# Nanobody swaps against a putative quinol monooxygenase

The target is a putative quinol monooxygenase from Actinomycetota, possibly one domain of it.

Target sequence: MTFICSARWTTTPDARDRVLDALMSLAAASRQEPGNLAYVVHVSDEDPGVLQIFENYVDEAAFDAHVASEHFQRWAVREAIPLLVTRERAFSRSVDAV

Starting nanobody (numbered sequentially, like the target): QVQLVETGGGLVQPGGSLKLSCAASGSNGRILAMGWYRQAPGKQRELVATMINGTIIESEDSVKGRFTISRDNAKNTVYLQMNSLKPEDTAVYYCNADIYENGATLYWGQGTQVTVSS

A model of the two together, with the target as the first chain:
Amino acid sequence: MTFICSARWTTTPDARDRVLDALMSLAAASRQEPGNLAYVVHVSDEDPGVLQIFENYVDEAAFDAHVASEHFQRWAVREAIPLLVTRERAFSRSVDAV
Amino acid sequence: QVQLVETGGGLVQPGGSLKLSCAASGSNGRILAMGWYRQAPGKQRELVATMINGTIIESEDSVKGRFTISRDNAKNTVYLQMNSLKPEDTAVYYCNADIYENGATLYWGQGTQVTVSS
């Protein structure tokens, strides 16, 4: 089983493009983490100010390492979070019946 | 539901000091980060300092060596000691918490005003 985080970052229309720019940099760096299996950024069809992320990690400790990483510091903590209205997360475990 | 309560703001003269405090209550999950952001008039909100898993992350451009973040984990409280305050530090200071749980995981306090003026 892998550790999955489905994240939802709510921005204002004015801040959305800046948050998205930071998020694309965060995604590129996050995909290089030894414990990251996937990091997919997508935009809500209902509200373009809502950015969504599918994150897949080998285990929960790998997610903790992601949050503690320098790229999370640079792109999430310094750049994106100040511009967020809210953020939501849903944690789950993969069920792979291959 | 997490609530963040900030205290310690106020009016000070240039060169003065303030200590901000923010207590988190109502958490059902592990607090991954607690810290401080600020928003000056006409500016975007920006990082001041935060502590993530015991690691301190500070703004390098605005607070260079003048502000110290600390945390009391038993009280779920984060502090910001602000020394050598300048008029440029005038802003609303917001407490922020990142919570390890399902649902809303990023919480903002209502903010506390810091005004540095002679």

All structures and binding outcomes here are computed predictions, and none has been measured.

## Y100M

Q: What happens when Y100, in the binder's CDR3, becomes methionine?

A: The mutant scores level with the starting design, which remains the incumbent. Tyrosine hydrogen-bonds to target E60 and rests against F63 and F91. Methionine loses that bond but lies against all of them and F3, while binder R30 gains a salt bridge to E60. The hydroxyl appears dispensable.

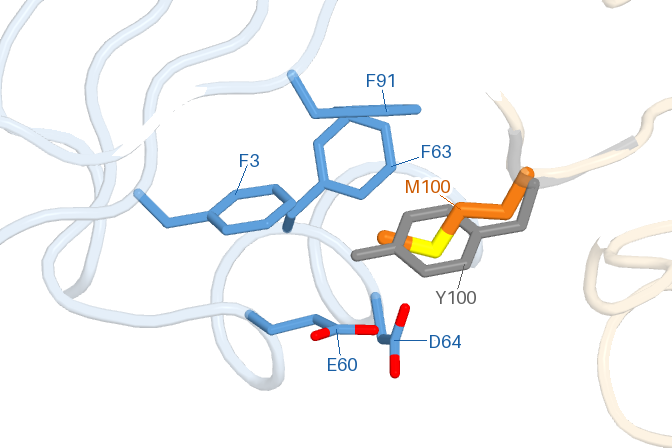
Y100M near target F3, E60, F63 and F91, with the old side chain gray, the new one orange and the target blue. The close-ups each come from a single predicted structure, whose polar contacts are dashed; the text counts only contacts that most of the models share.

## R30N and N102Y

Q: How does R30N in CDR1 fare with N102Y in CDR3?

A: It scores below the incumbent. Neither residue at binder position 30 makes a lasting contact here. Tyrosine keeps N102's hydrogen bond to the backbone of target F91 and adds packing against A90, so the contacts leave the drop unexplained.

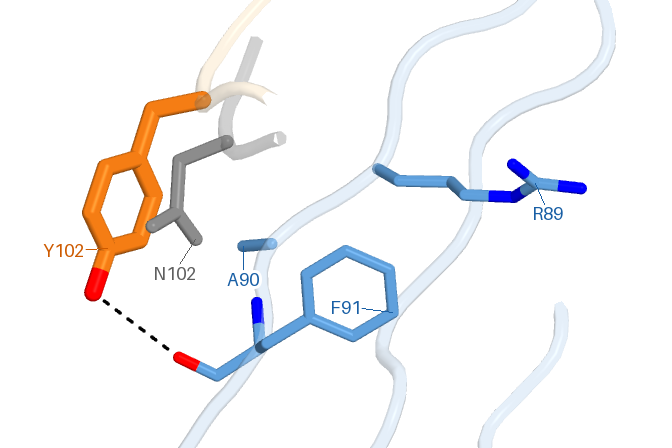
N102Y beside target R89, A90 and F91.

## T50N, A104L and L106K

Q: What about T50N in CDR2, with A104L and L106K in CDR3?

A: This mutant scores far below the incumbent, with no reliable placement on the target. Binder T50 and A104 had only grazed the surface, but L106 sat against target I81, L84 and R87. Lysine plausibly clashes chemically with that greasy, arginine-edged patch, though the other swaps may contribute.

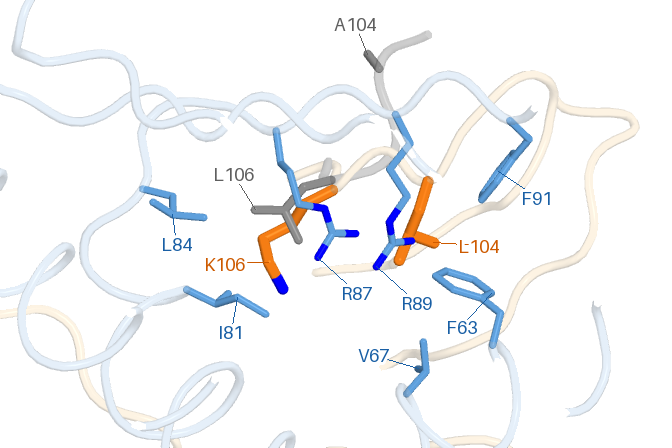
L106K and A104L, laid onto the incumbent's pose near target I81, L84, R87 and R89.

## L32Y, D98F and L106V

Q: And L32Y in CDR1, with D98F and L106V in CDR3?

A: The trio scores far below the incumbent, and its binding mode is uncertain. Binder D98 formed salt bridges with target R87 and R89, which phenylalanine cannot do. That is a likely cause, but it cannot be separated from shortening L106 or enlarging the peripheral L32.

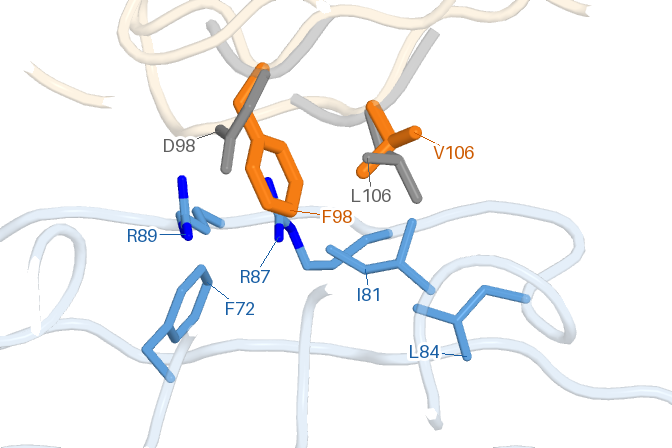
D98F and L106V, overlaid on the incumbent's pose near target I81, L84, R87 and R89.

## E58Q

Q: Does removing the charge from binder E58, in CDR2, matter?

A: The score hardly moves. This position hydrogen-bonds to target R78 through its backbone, which glutamine does equally well.

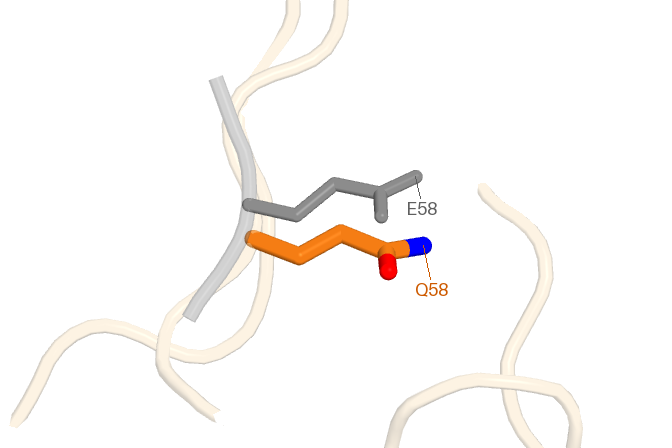
E58Q, with no target residue close enough to draw.

## I99A and Y100M

Q: What if Y100M is paired with its neighbor I99A?

A: The pair ties with the incumbent. Binder position 99 only brushes target R89 before and after. Methionine again trades the E60 hydrogen bond for wider packing, and binder R30 again bridges to E60.

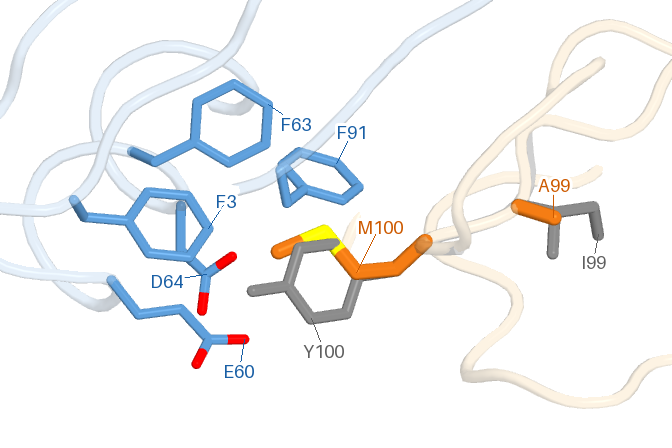
Y100M and I99A near target F3, E60, F63 and F91.

## N53D and Y100L

Q: How does Y100L do alongside N53D in CDR2?

A: It scores about the same. Binder position 53 has no stable contact either way. Leucine gives up target E60 and F63 and keeps only F91, suggesting that much of tyrosine's reach is optional.

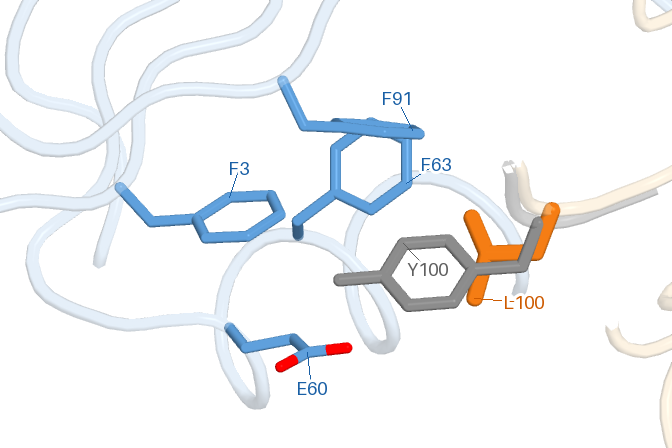
Y100L facing target F3, E60, F63 and F91.

## T50A and E101L

Q: What comes of T50A with E101L in CDR3?

A: The mutant draws level, so the starting design stays. Binder position 50 still skims target V77, and 101 still skims R89 and F91. Such light contact may explain why the change in chemistry matters little.

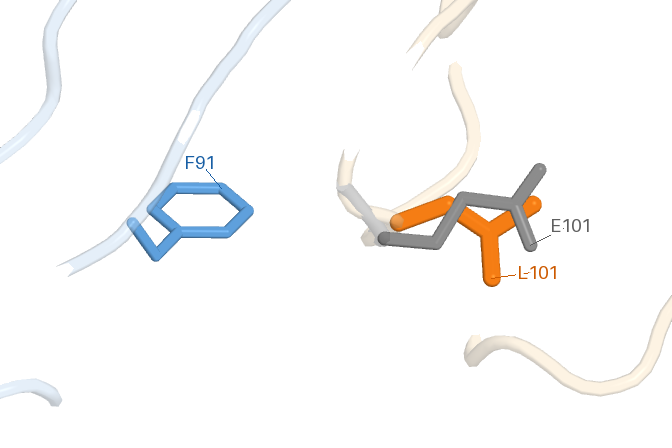
E101L near target F91.

## T105S

Q: What does removing a methyl group from binder T105, in CDR3, do?

A: T105S scores above the incumbent and replaces it. Threonine pairs backbone to backbone with target R87, on a strand, also hydrogen-bonding to that residue and packing against R89. Serine keeps all this and adds further hydrogen bonding with R87. The unbranched side chain may let the loop settle closer to the strand.

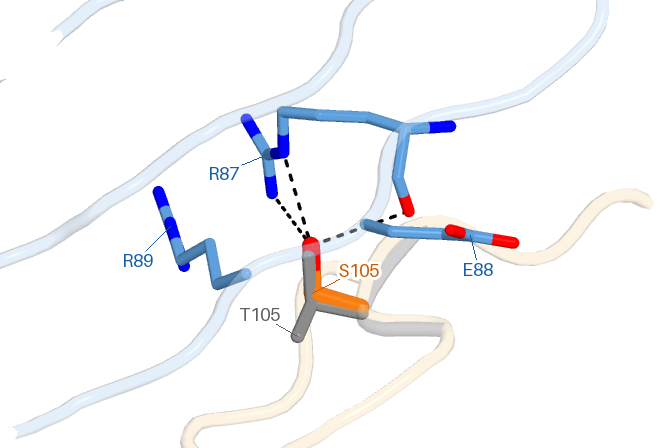
T105S alongside target R87, E88 and R89.

## I57R and N102L

Q: With S105 in place, how do I57R in CDR2 and N102L fare?

A: They score far below the incumbent. Arginine loses isoleucine's packing against target Q73, and leucine loses the hydrogen bond to F91's backbone. Binder Y100 also leaves F63, and S105 loses some bonding to R87. New CDR2 contacts with Q73 and V77 apparently do not compensate, and either swap could be responsible.

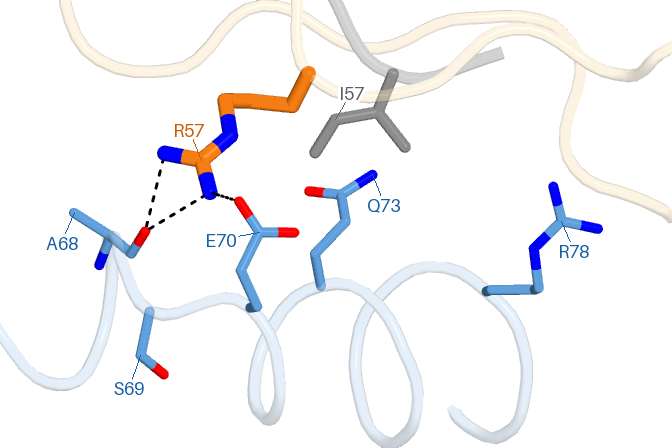
I57R near target A68, Q73 and R78.

## I52V

Q: What if binder I52, in CDR2, shrinks to valine?

A: The score is essentially unchanged. Isoleucine grazes target V67 and V77, while valine reaches only V67, and binder I57 now packs against V77. There was probably little to lose.

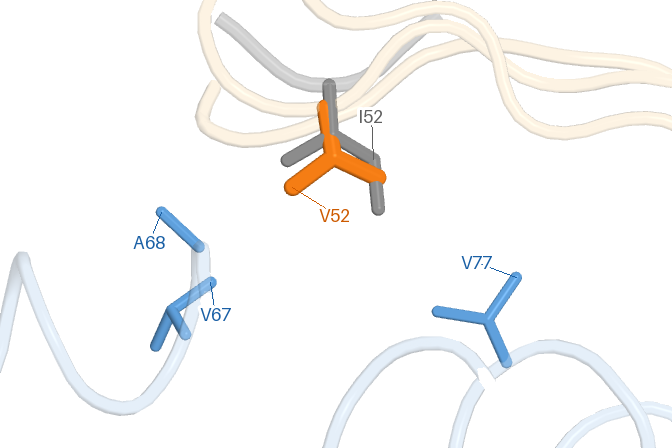
I52V near target V67, A68 and V77.

## L32I

Q: Does side-chain shape matter at binder L32?

A: L32I scores on a par with the incumbent. Both isomers touch target V67 and R89 lightly, so the branching has little to act on.

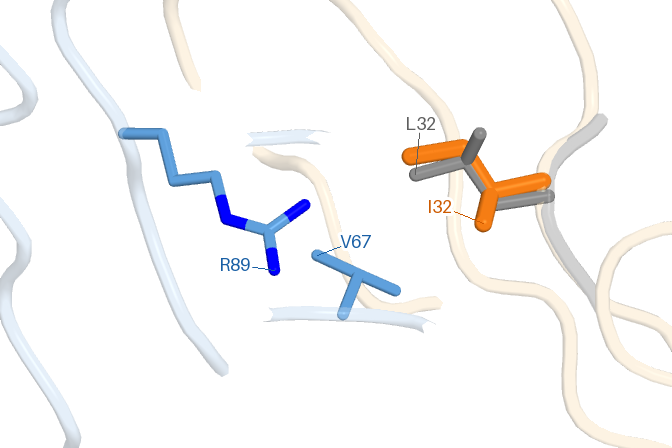
L32I near target V67 and R89.

## E58Y and L106W

Q: How do the aromatic swaps E58Y and L106W perform?

A: Together they score far below the incumbent. Tyrosine keeps the backbone bond to target R78, but tryptophan loses L84. CDR3 gains backbone bonds to R87 and R89, while binder R30, Y37 and Y100 lose polar links to D64, V77 and E60 respectively. The bulky indole may be shifting the interface, though it is not tested alone.

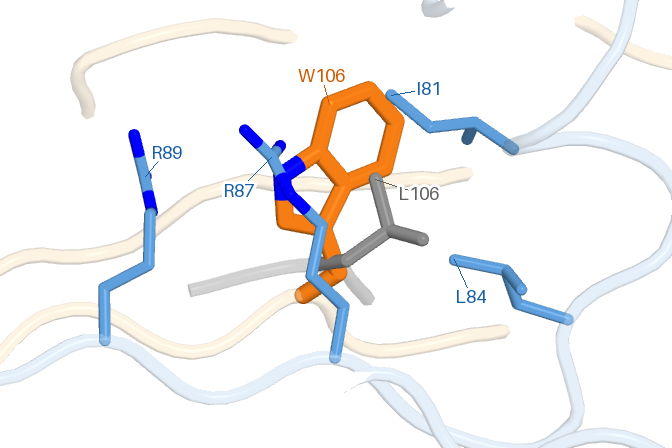
L106W beside target I81, L84, R87 and R89.

## A33L and E101S

Q: What about A33L in CDR1 with E101S?

A: This mutant scores above the incumbent and takes over. Alanine made no lasting contact, whereas leucine just reaches target V67, F72 and V77. Binder I52 now packs against V67 and A68, and I57 against V77, although framework Q44 and R45 lose contacts. Serine stays peripheral. Better filling of the hydrophobic surface is a plausible reason, but neither swap is isolated.

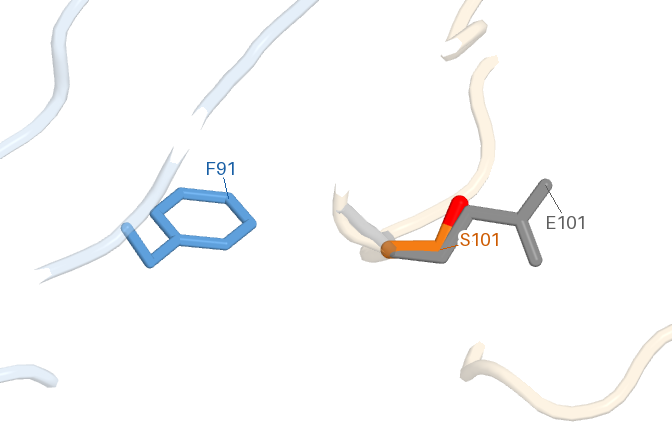
E101S near target F91.

## Y100W

Q: On the design carrying L33, S101 and S105, what does Y100W do?

A: It scores below the incumbent. Tryptophan packs against target F3, E60 and F91 but loses F63 and the E60 hydrogen bond. Leucine lost those too without penalty, so excess bulk is the likelier explanation.

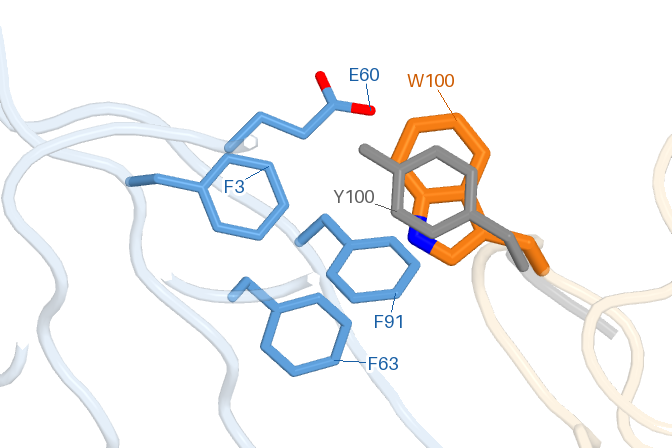
Y100W among target F3, E60, F63 and F91.

## E58A, I99V and L106I

Q: How does the combination of E58A, I99V and L106I compare?

A: It scores about even and is not kept. Alanine loses the backbone bond to target R78, and valine remains marginal at R89. Isoleucine releases L84 but holds I81 and R87, suggesting that a leucine-sized aliphatic group suffices at binder position 106.

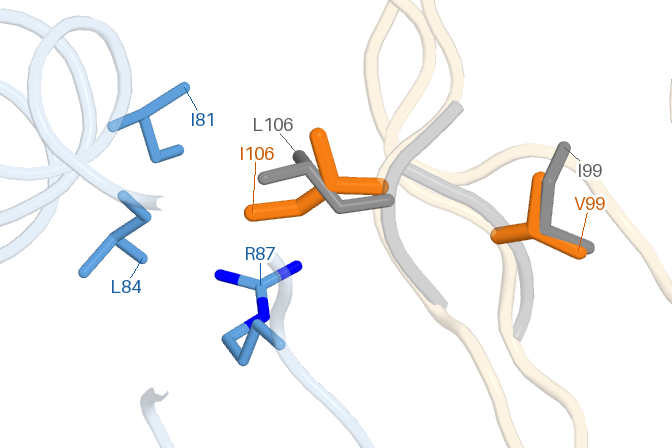
L106I and I99V near target I81, L84 and R87.

## I99V, Y100A and S101Q

Q: What happens with the consecutive CDR3 swaps I99V, Y100A and S101Q?

A: The mutant scores above the incumbent, and all three carry forward. Alanine drops target F3, E60 and F63, retaining only F91, while positions 99 and 101 still make only glancing contact. Binder T50 replaces I57 against V77. These contacts do not explain the gain, and no single swap can be credited.

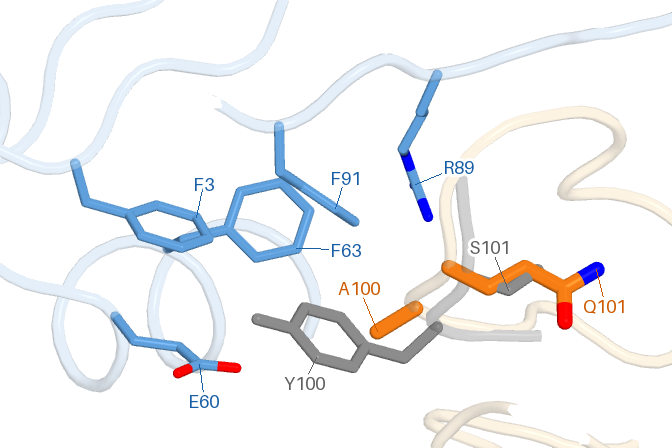
Y100A and S101Q near target F3, E60, F63, R89 and F91.

## E58P, A100F and S105T

Q: What follows from E58P, A100F and a return to threonine with S105T?

A: The score matches the incumbent's, and the swaps are dropped. Binder position 58 has no steady contact before or after. Phenylalanine regains target F3, E60 and F63, and threonine keeps serine's bonds to R87. Serine's earlier edge may depend on context, or the swaps may offset one another.

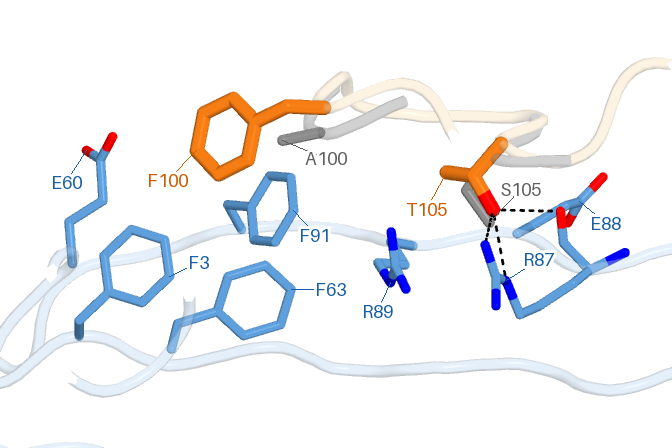
S105T and A100F near target F3, F63, R87, R89 and F91.

## Q101L and N102E

Q: How do Q101L and N102E fare together?

A: They score below the incumbent. Leucine remains peripheral, while glutamate keeps the bond to target F91's backbone and adds packing against A90. Binder A100, however, loses F91. Since leucine at 101 was tolerated earlier, N102E is the likelier cause, though this is unproven.

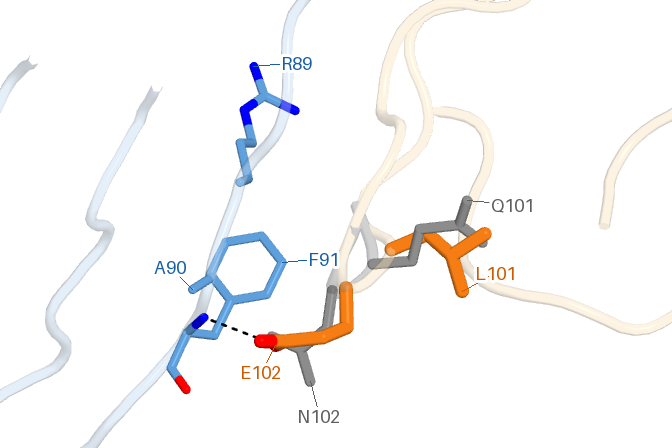
N102E and Q101L beside target R89, A90 and F91.

## What this target wants from a binder

The best design carries A33L, I99V, Y100A, E101Q and T105S. It scores far above the start, with a confidently predicted interface.

Final sequence: QVQLVETGGGLVQPGGSLKLSCAASGSNGRILLMGWYRQAPGKQRELVATMINGTIIESEDSVKGRFTISRDNAKNTVYLQMNSLKPEDTAVYYCNADVAQNGASLYWGQGTQVTVSS

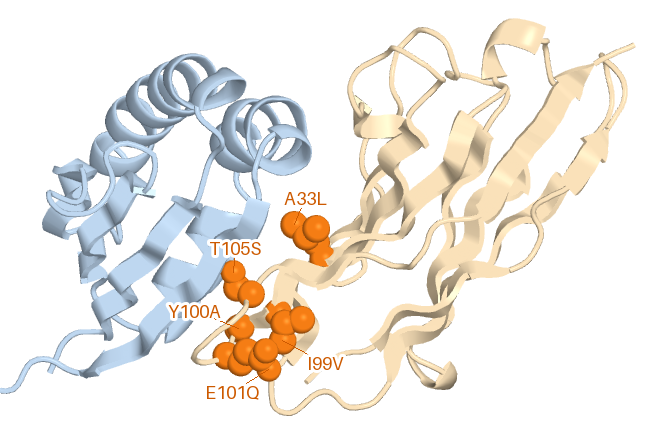
The final complex, with the target pale blue, the binder pale orange and the changed side chains as orange spheres.

The predictions favor a CDR3 that lies along the target's R87–F91 strand. Binder G103 and S105 pair with its backbone, and acidic D98 meets R87 and R89. Position 105 suits a small hydroxyl side chain, and 106 a leucine or isoleucine against target I81. N102 is worth keeping, since every mutant replacing it scores lower, although always with another swap.

On the target's helices, the modelled interface uses hydrophobic and aromatic side chains: binder L32, I52, Y37, L47 and W108 cover V67, A68, V77, I81 and P82, with L33 nearby. Binder R30 supplies a positive charge for target E60 and D64.

Binder position 100 accepts anything tried from alanine to tyrosine, but the predictions disfavor tryptophan. They also caution against losing D98, or placing lysine, valine or tryptophan at 106 or arginine at 57, though that evidence comes only from combined swaps. Extra contacts alone do not guarantee stronger predicted binding.